Target, chorismate mutase from Alphaproteobacteria: MNTQTRPGITPPESCQTMQEVREGVDALDRELVALIAQRARYMEAAARIKPSRDVVRDEWRINDVISKVSAEAKSHGLAVEIAEPVWRELVERSIAYEFSVWDATREV

Starting design, a nanobody: QVQLVESGGGSVQAGGSLRLSCAASGSTDGINSYGWYRQAPGKQRELVAAILAGGNTIYADFVKGRFTISRDNAKNTVYLQMNSLKPEDTAVYYCKALKLIAGYIGGYESYWGQGTQVTVSS

Predicted starting complex, target first:
């Protein structure tokens, strides 16, 4: 985990109270949401580019993403048992969103 | 089911403005997004603008900043503010609502209004 300077946020190794822990987690969650929002913009681009509805879901690509995320988790010391189910759900919700954008921007 | 009723169409001179409204009624829970489409005589219906579930908007290239889509969730109404109108904007404008069908990832239904005529004269 990158230890960035955050005003008023105690680093994990220095926390002595649950309030400090919760404030740290809340700050990280705000950053994670911003990154997930950016990731969703790529689903919007994919919906624009894909020529038909039936190619929105791509099982090969789902497995490819999970494989890459699992490798990335290992390199950062994040347990794969955390990363894999989280990304499987994120991917499923992203596919649903991509369908909604595909349908919202075409005559269906 | 969902009923969509457009209003605000009419005749205007080039350079003028119109504001279209589309009120949704009926089973409006689960509406994911709204869009405006248009169809000129002899042409295929084409997307004008969409407002997505998260509030992001998409505009067709021909809009070039002249139109703005917005929604009022309390009123179940979507709007299209149309400025700097050109004769080539003459068309019937249709409201579309996209509703999520329970139990399906990616299972959406489209509901369409009857359309409202916009006529832009030189």
């Amino acid at each position: 985990m990158n230890t960035q300077t955050r005003p008023g946020i105690t680093p994990p190794e220095s926390c002595q109270t649950m309030q400090e822990v919760r404030e740290g987690v809340d700050a990280l969650d705000r950053e994670l949401v911003a990154l997930i929002a950016q990731r969703a913009r790529y689903m919007e681009a994919a919906a624009r580019i894909k020529p038909s509805r039936d190619v929105v879901r791509d099982e090969w690509r789902i497995n490819d993403v999970i494989s890459k995320v699992s490798a990335e988790a290992k390199s950062h010391g994040l347990a794969v048992e955390i990363a894999e189910p989280v990304w499987r759900e994120l991917v499923e919700r992203s596919i649903a969103y991509e369908f909604s954008v595909w349908d919202a921007t075409r005559e269906v | 089911q969902v009923q969509l009723v457009e209003s605000g169409g009419g005749s205007v001179q080039a350079g003028g403005s119109l504001r279209l409204s589309c009120a949704a009624s009926g089973s409006t829970d689960g509406i994911n997004s709204y869009g405006w489409y248009r169809q000129a005589p002899g042409k295929q219906r084409e997307l004008v603008a969409a407002i997505l579930a998260g509030g992001n908007t998409i505009y067709a290239d021909f809009v070039k900043g002249r139109f703005t889509i917005s929604r009022d969730n309390a009123k179940n109404t979507v709007y299209l503010q149309m400025n700097s109108l050109k004769p080539e904007d003459t068309a019937v404008y249709y409201c579309k609502a996209l509703k999520l069908i329970a139990g399906y990832i990616g299972g959406y239904e489209s509901y369409w209004g009857q359309g409202t005529q916009v006529t832009v004269s030189s």

Every structure and every binding outcome below is computed, resting on a modelled interface score rather than on a measurement. Residues are numbered sequentially along each chain.

## Ile58 and Ile105

The first variant puts serine in place of Ile58 in CDR2 and methionine in place of Ile105 in CDR3. In the starting design, which serves as the first reference, Ile58 rests against the target's Thr105 and Ile105 against the target's Ala96. Predicted affinity decreases sharply, so the reference stays as it is. The model doesn't settle on a pose for this variant, which leaves no new contacts to compare. Serine is smaller and more polar than isoleucine, so lost hydrophobic contact at position 58 may contribute, but the two substitutions were made together and neither can be singled out.

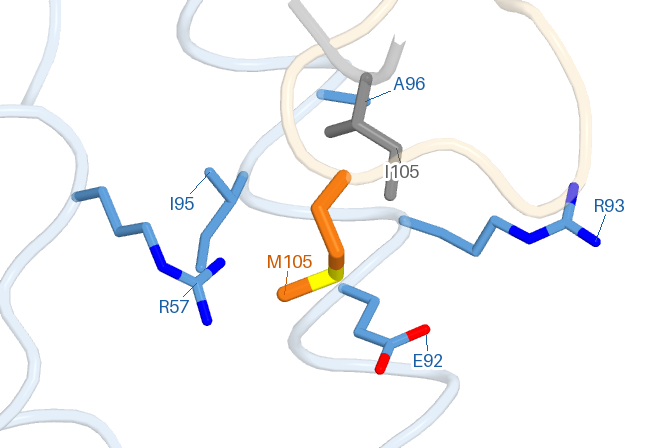
Methionine in place of Ile105, with the old side chain in gray, the new one in orange and the target's Arg57, Glu92, Arg93, Ile95 and Ala96 in blue. The close-ups each come from a single predicted structure, whose polar contacts are dashed; the text goes by what most predictions agree on, which may be fewer bonds.

## Tyr104 and Ile105

This variant carries lysine in place of Tyr104 and leucine in place of Ile105, both in CDR3. Tyr104 has no lasting contact with the target, while Ile105 sits against the target's Ala96. Predicted binding is improved, and the variant becomes the new reference. Leu105 keeps the contact with Ala96, and Lys104 still finds no stable partner. Leucine is as hydrophobic as isoleucine, which fits the preserved contact, but the contacts listed don't explain the gain.

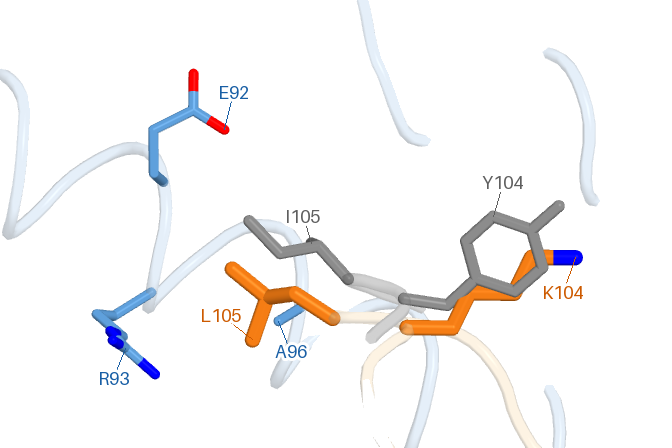
Leucine in place of Ile105 and lysine in place of Tyr104, shown with the target's Glu92, Arg93 and Ala96.

## Gly106 and Ser110

Here arginine takes the place of Gly106 and histidine the place of Ser110, both in CDR3. Gly106 makes a hydrogen bond through its backbone to the target's Arg53, and the side chain of Ser110 hydrogen-bonds to the backbone of the target's Val108. The variant is less likely to bind, by the model, and the reference is kept. Arg106 retains the backbone bond, adds a salt bridge with the target's Glu92 and touches the target's Ala96 and Phe99. His110 contacts the target's Asp103 and Val108 and bonds to the backbone of Glu107 instead. Against these gains, the binder's Tyr108 loses its hydrogen bond to the backbone of Ala96, and Arg106 lies close to the target's Arg57. Repulsion between those two positive charges may offset part of what the salt bridge offers.

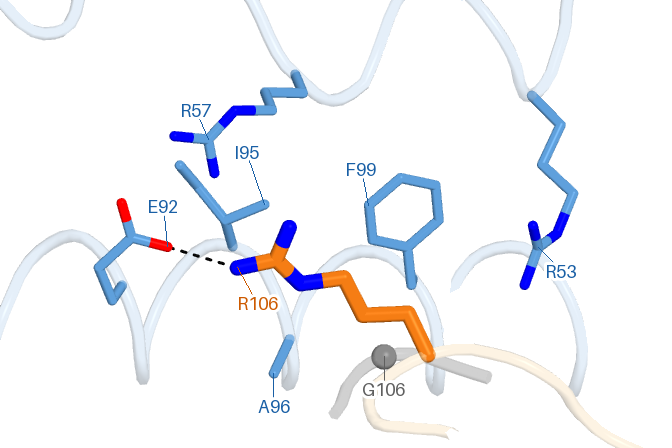
Arginine in place of Gly106, shown with the target's Arg53, Arg57, Glu92, Ile95, Ala96 and Phe99.

## Ala53 and Asn56

Two CDR2 residues change in this variant: glycine in place of Ala53 and arginine in place of Asn56. Ala53 has no stable contact with the target, whereas Asn56 hydrogen-bonds to the target's Glu44. Predicted binding is essentially unchanged, so the reference carries on. Arg56 forms a salt bridge with Glu44 and lies along the target's Arg41 and Glu44, while the binder's Leu52 loses its own contact with Glu44. The attraction to Glu44 is probably balanced by that loss and by the like charge of nearby Arg41.

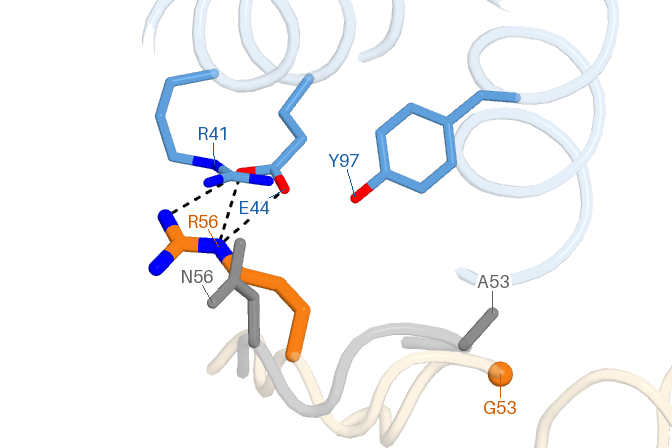
Arginine in place of Asn56 and glycine in place of Ala53, shown with the target's Arg41, Glu44 and Tyr97.

## Asn56, Ile58 and Tyr108

This variant combines tyrosine in place of Asn56, leucine in place of Ile58 and arginine in place of Tyr108. Asn56 bonds to the target's Glu44 and Ile58 touches Thr105. Tyr108, in CDR3, lies against the target's Phe99 and Ser100 and hydrogen-bonds to the backbone of Ala96. The modelled interaction gets much weaker, and the reference remains. No reliable pose emerges, so the new contacts are unknown. Swapping an aromatic ring for a charged chain beside Phe99 is a plausible liability, though the other two substitutions may share the blame.

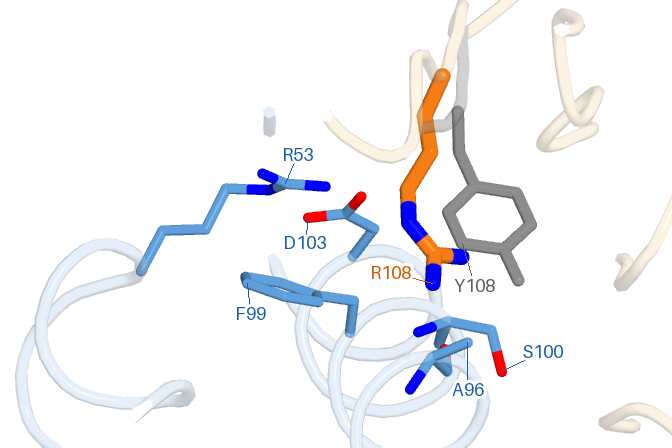
Arginine in place of Tyr108, laid onto the earlier design's pose, with the target's Arg53, Ala96, Phe99, Ser100 and Asp103.

## Asn56 and Leu98

Now tryptophan stands in place of Asn56 and histidine in place of Leu98. Asn56 supplies the hydrogen bond to the target's Glu44, and Leu98, in CDR3, nestles against the target's Ser100, Asp103 and Ala104. The pair is predicted to diminish binding severely, leaving the reference in place. Again the model offers no dependable pose. Histidine is more polar than leucine and may suit the contact with Ala104 less well, but the bulky Trp56 arrived with it and the effects can't be separated.

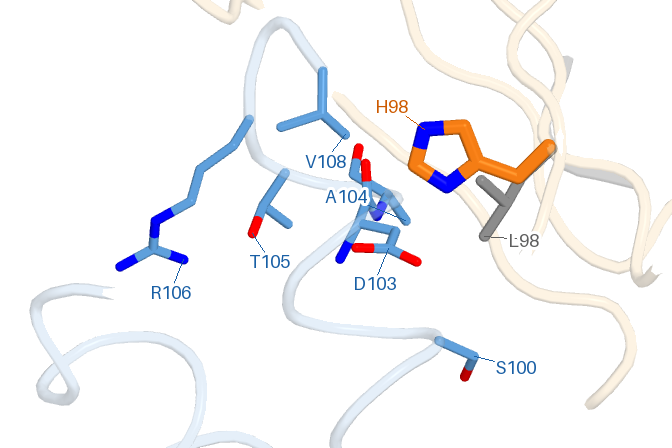
Histidine in place of Leu98, laid onto the earlier design's pose, with the target's Ser100, Asp103, Ala104, Thr105, Arg106 and Val108.

## Gly30, Gly107 and Tyr108

Three substitutions come together: leucine in place of Gly30 in CDR1, and glutamate in place of Gly107 and phenylalanine in place of Tyr108 in CDR3. Gly30 has no stable target contact, Gly107 makes only slight contact with the target's Arg53, and Tyr108 contacts Phe99 and Ser100 while bonding to the backbone of Ala96. Predicted affinity increases, and this variant is the new reference. Glu107 now forms a salt bridge with Arg53. Phe108 gives up the hydrogen bond but keeps its place against Phe99 and Ser100, and Leu30 still meets nothing lasting. The new pairing of opposite charges is a likely contributor, though no variant isolates it.

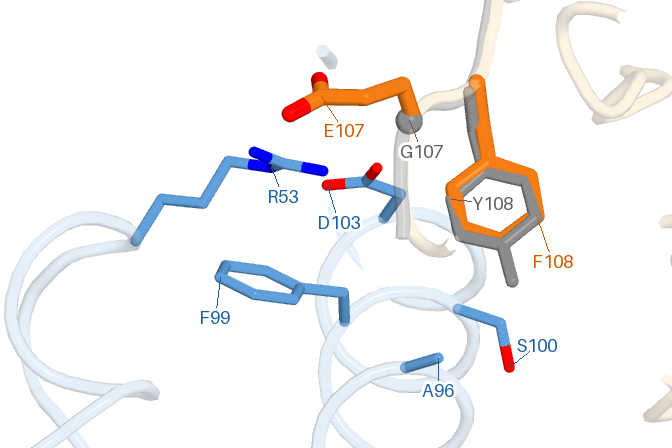
Phenylalanine in place of Tyr108 and glutamate in place of Gly107, shown with the target's Arg53, Ala96, Phe99, Ser100 and Asp103.

## Ser33, Asn56 and Phe108

This variant has glycine in place of Ser33, lysine in place of Asn56 and asparagine in place of Phe108. Ser33, in CDR1, lightly touches the target's Ala104, Asn56 bonds to Glu44, and Phe108 covers Phe99 and Ser100. Predicted binding is reduced, and the reference stands. Lys56 gains a salt bridge with Glu44 and Asn108 a hydrogen bond to the target's Asp103, but the contact with Phe99 and Ser100 is gone. Elsewhere, the binder's Asn32 bonds to Ser100 and Ala50 touches Ala104, while Tyr37 shifts its hydrogen bond from the backbone of Arg106 to that of Glu107 and loses its packing against both. Replacing an aromatic side chain with a small polar one probably costs hydrophobic contact that the new polar bonds don't repay.

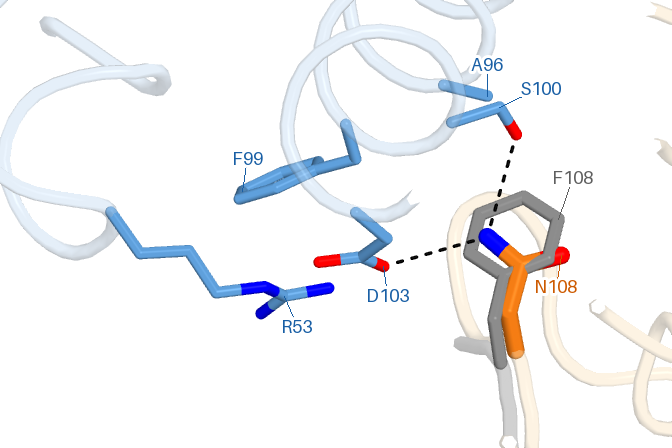
Asparagine in place of Phe108, shown with the target's Arg53, Ala96, Phe99, Ser100 and Asp103.

## Leu105 and Gly106

Next come tryptophan in place of Leu105 and serine in place of Gly106. In the current reference, Leu105 contacts the target's Arg93 and Ala96, and Gly106 holds its backbone hydrogen bond to Arg53. By the model, binding is about as likely as before, so the reference doesn't change. Trp105 lies against Glu92 and Arg93 but leaves Ala96. Ser106 keeps the backbone bond and adds contact with Phe99, while the binder's Glu107 loses its salt bridge with Arg53. The gains and losses seem to cancel.

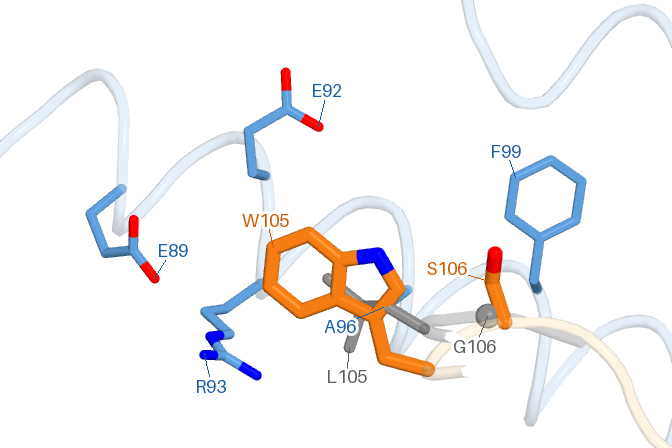
Tryptophan in place of Leu105 and serine in place of Gly106, shown with the target's Glu89, Glu92, Arg93, Ala96 and Phe99.

## Ile58, Lys96 and Phe108

Arginine replaces Ile58, asparagine replaces Lys96 and tyrosine replaces Phe108. Ile58 touches the target's Thr105, the side chain of Lys96 in CDR3 hydrogen-bonds to the backbone of Asp103 and Arg106, and Phe108 contacts Phe99 and Ser100. Predicted affinity drops steeply, and the reference holds. There is no trustworthy pose to inspect. Tyrosine at 108 was already present in the starting design, so the other two changes draw more suspicion; asparagine is shorter than lysine and may not reach the same partners.

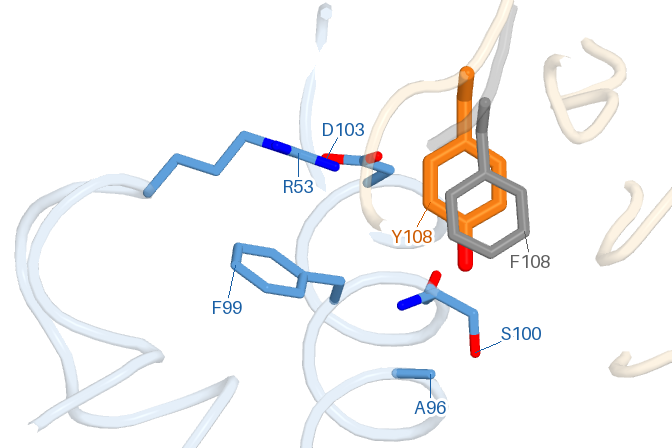
Tyrosine in place of Phe108, laid onto the earlier design's pose, with the target's Arg53, Ala96, Phe99, Ser100 and Asp103.

## Ile58, Lys96 and Phe108 again

The same three positions take different residues: tyrosine in place of Ile58, valine in place of Lys96 and tryptophan in place of Phe108. The old contacts are those just described. This combination, too, is far less likely to bind, by the model, and isn't carried forward. The pose is unresolved. Valine's side chain can't form hydrogen bonds, so the links from Lys96 to the backbone of Asp103 and Arg106 would be lost, which may be part of the cause.

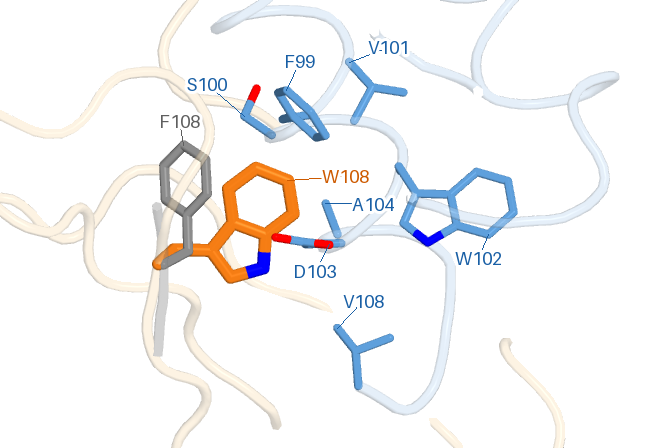
Tryptophan in place of Phe108, laid onto the earlier design's pose, with the target's Phe99, Ser100, Val101, Trp102, Asp103, Ala104 and Val108.

## Leu52 and Lys96

Lysine goes in place of Leu52 in CDR2, and phenylalanine in place of Lys96. Leu52 touches the target's Glu44 and Val101; Lys96 makes its two backbone hydrogen bonds. Predicted binding is greatly reduced, and the reference is retained. With no firm pose, the contacts can't be followed. Phenylalanine, like valine, has no side-chain group to replace the hydrogen bonds of Lys96, though the charged Lys52 beside Val101 could matter as well.

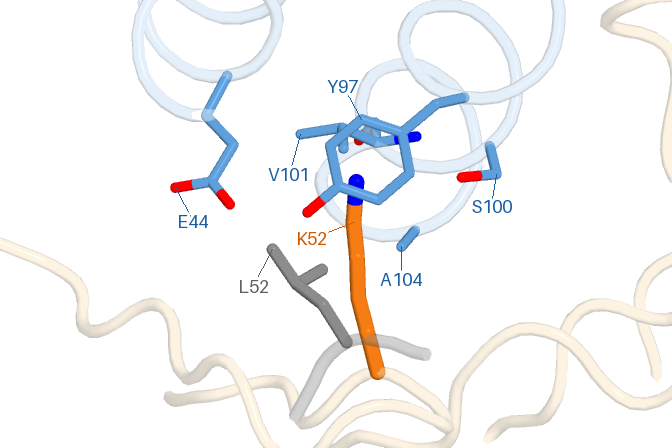
Lysine in place of Leu52, laid onto the earlier design's pose, with the target's Glu44, Tyr97, Ser100, Val101 and Ala104.

## Leu52 and Leu105

Here alanine is placed at Leu52 and asparagine at Leu105. The first leucine contacts Glu44 and Val101 of the target, the second Arg93 and Ala96. The modelled interaction gets far weaker, and the reference remains in force. The model is again unsure of the pose. Both substitutions remove hydrophobic bulk, a reasonable explanation for the fall, but their shares are unknown.

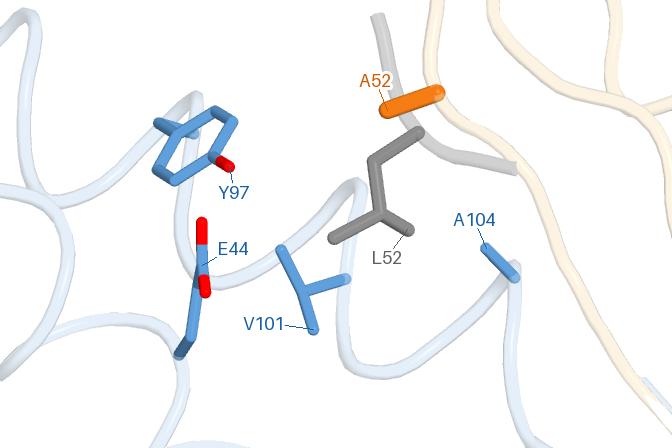
Alanine in place of Leu52, laid onto the earlier design's pose, with the target's Glu44, Tyr97, Val101 and Ala104.

## Leu52 and Ile58

This variant has phenylalanine in place of Leu52 and valine in place of Ile58. Leu52 meets the target's Glu44 and Val101, and Ile58 meets Thr105. The change is predicted to boost binding, and the variant becomes the reference. Phe52 keeps both earlier contacts and adds Tyr97, Ala104 and Thr105, while the smaller Val58 only grazes Thr105. The larger aromatic surface at 52 is the likely source of the gain, although the two substitutions weren't tested apart.

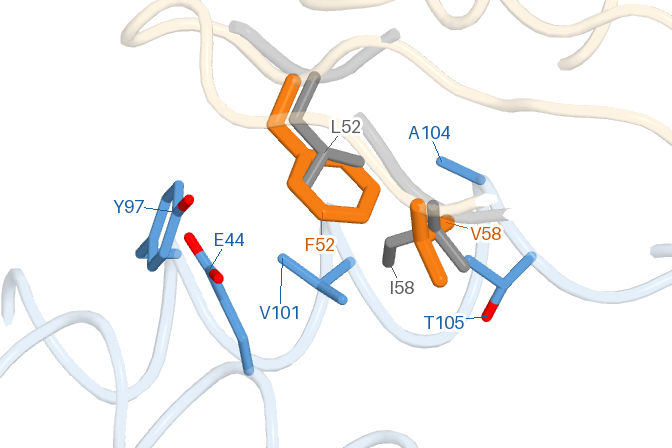
Phenylalanine in place of Leu52 and valine in place of Ile58, shown with the target's Glu44, Tyr97, Val101, Ala104 and Thr105.

## Asn56 and Ala102

Threonine takes the place of Asn56, and proline that of Ala102 in CDR3. Asn56 both hydrogen-bonds to and rests against the target's Glu44; Ala102 has no lasting contact. Predicted affinity decreases by a large margin, and the reference is unchanged. Thr56 makes only faint contact with Arg41, Glu44 and Tyr97, and Pro102 meets nothing stable. The lost bond to Glu44 may contribute, but it seems a small cause for so large a drop, and the contacts don't show what proline does.

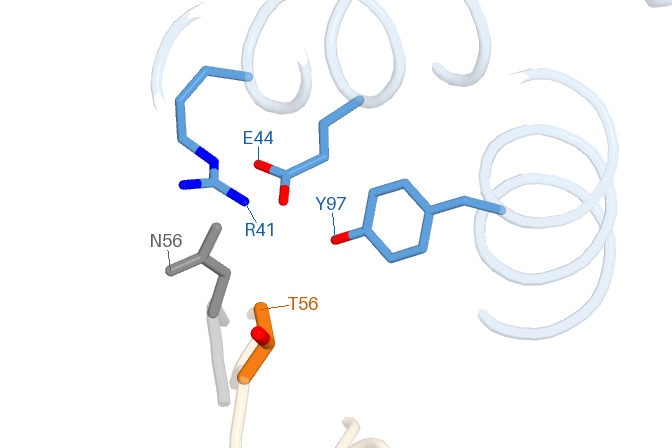
Threonine in place of Asn56, shown with the target's Arg41, Glu44 and Tyr97.

## Phe52 and Leu105

Alanine now replaces Phe52, and valine replaces Leu105. Phe52 spans the target's Glu44, Tyr97, Val101, Ala104 and Thr105, and Leu105 touches Arg93 and Ala96. Binding becomes much less likely, by the model, so the reference persists. No pose can be relied on. Alanine is far too small to cover what phenylalanine covers, which probably matters, with valine's smaller size a possible second factor.

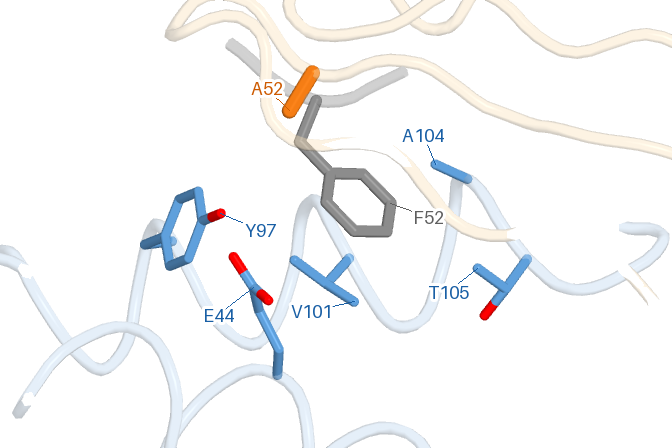
Alanine in place of Phe52, laid onto the earlier design's pose, with the target's Glu44, Tyr97, Val101, Ala104 and Thr105.

## Phe52 and Leu98

Tryptophan is set in place of Phe52 and threonine in place of Leu98. Phe52 has the broad contact just described, and Leu98 sits against Ser100, Asp103 and Ala104. The pair is predicted to weaken binding heavily, and the reference survives. The pose is uncertain. Tryptophan is aromatic but larger than phenylalanine, so it may fit poorly; threonine's lost hydrophobic bulk is an equally open explanation.

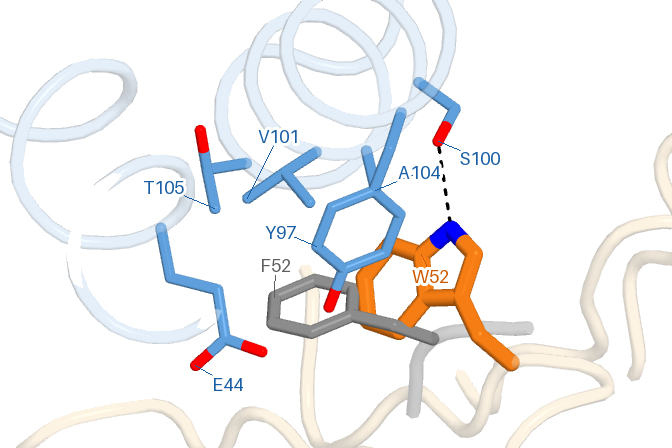
Tryptophan in place of Phe52, shown with the target's Glu44, Tyr97, Ser100, Val101, Ala104 and Thr105.

## Ser33, Phe52 and Phe108

Threonine replaces Ser33, arginine replaces Phe52 and histidine replaces Phe108. Ser33 brushes the target's Ser100 and Ala104, Phe52 has its five contacts, and Phe108 covers Phe99 and Ser100. Predicted binding falls drastically, and the reference is kept. The model gives no clear pose. Two hydrophobic aromatic side chains give way to more polar ones, a likely handicap, but the effects are not separable.

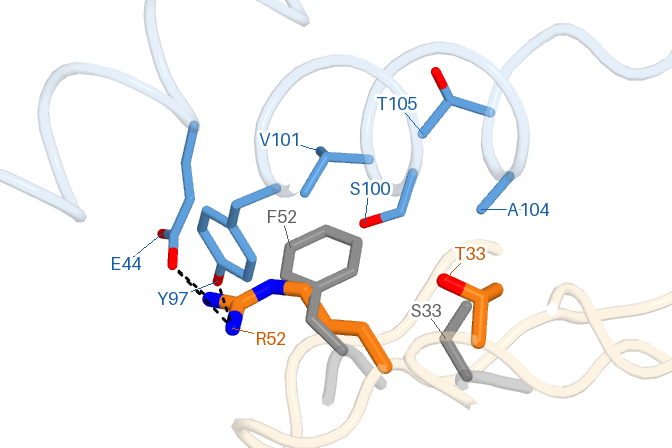
Arginine in place of Phe52 and threonine in place of Ser33, shown with the target's Glu44, Tyr97, Ser100, Val101, Ala104 and Thr105.

## Phe52 and Leu98 again

The last variant has methionine in place of Phe52 and threonine in place of Leu98, whose contacts are as before. Predicted affinity is much lower, and the reference is not replaced. This time the contacts are visible. Met52 reaches Ser100, Val101 and Ala104 but loses Glu44, Tyr97 and Thr105, and Thr98 keeps only Asp103. New contacts from the binder's Ala50 to Ala104 and Val58 to Thr105 don't make up for this. The shrinking hydrophobic contact at both positions is the probable reason.

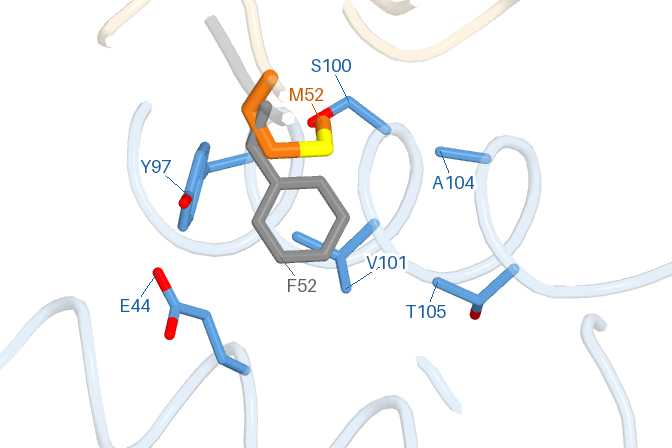
Methionine in place of Phe52, shown with the target's Glu44, Tyr97, Ser100, Val101, Ala104 and Thr105.

## The best design and what this target wants

The overall best is the variant that introduced Phe52 and Val58. Its predicted affinity is far higher than that of the starting design, though the modelled interface is only moderately confident.

Final design: QVQLVESGGGSVQAGGSLRLSCAASGSTDLINSYGWYRQAPGKQRELVAAIFAGGNTVYADFVKGRFTISRDNAKNTVYLQMNSLKPEDTAVYYCKALKLIAGKLGEFESYWGQGTQVTVSS

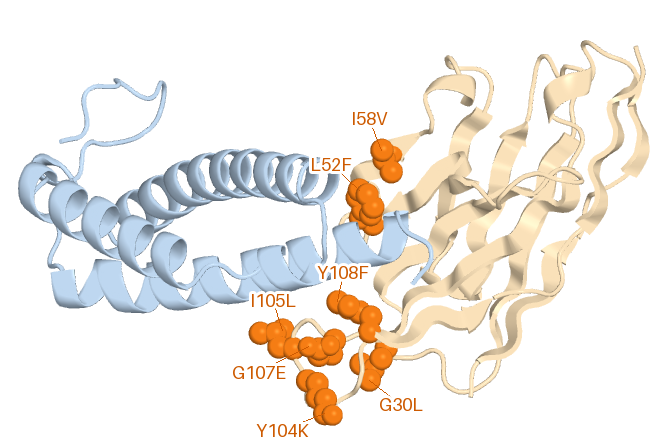
The whole final complex, with the target in pale blue, the binder in pale orange and the side chains that differ from the start as orange spheres.

The predictions favor a binder that covers the target's helical surface with hydrophobic side chains and reaches its charged and backbone groups with a few polar ones. Position 52 seems to want phenylalanine: leucine was workable, while alanine, lysine, arginine, methionine and tryptophan all appeared in much weaker variants, always alongside other changes. Position 108 favors phenylalanine or tyrosine against Phe99 and Ser100; asparagine, arginine, histidine and tryptophan came with losses. Leucine is the safest choice at 98, where histidine and threonine fared badly in company, and at 105, where tryptophan was tolerated.

Among the polar positions, Lys96 looks worth keeping for its bonds to the backbone of Asp103 and Arg106, since every variant without it fell far. Asn56 suits Glu44, and a positive charge there brought no gain: arginine left binding unchanged, and lysine came with a loss. Glu107 can pair with Arg53, a plausible but unisolated benefit. Tyr37, Arg45, Leu47 and Trp112 also line the modelled interface but were never varied, so their importance is untested.

What to avoid, on these predictions, is shrinking or charging the hydrophobic contacts at 52 and 108, removing Lys96, and placing positive charge near the target's own arginines without a clear return. Most substitutions were tested in groups, so these are leanings to test one at a time, not rules.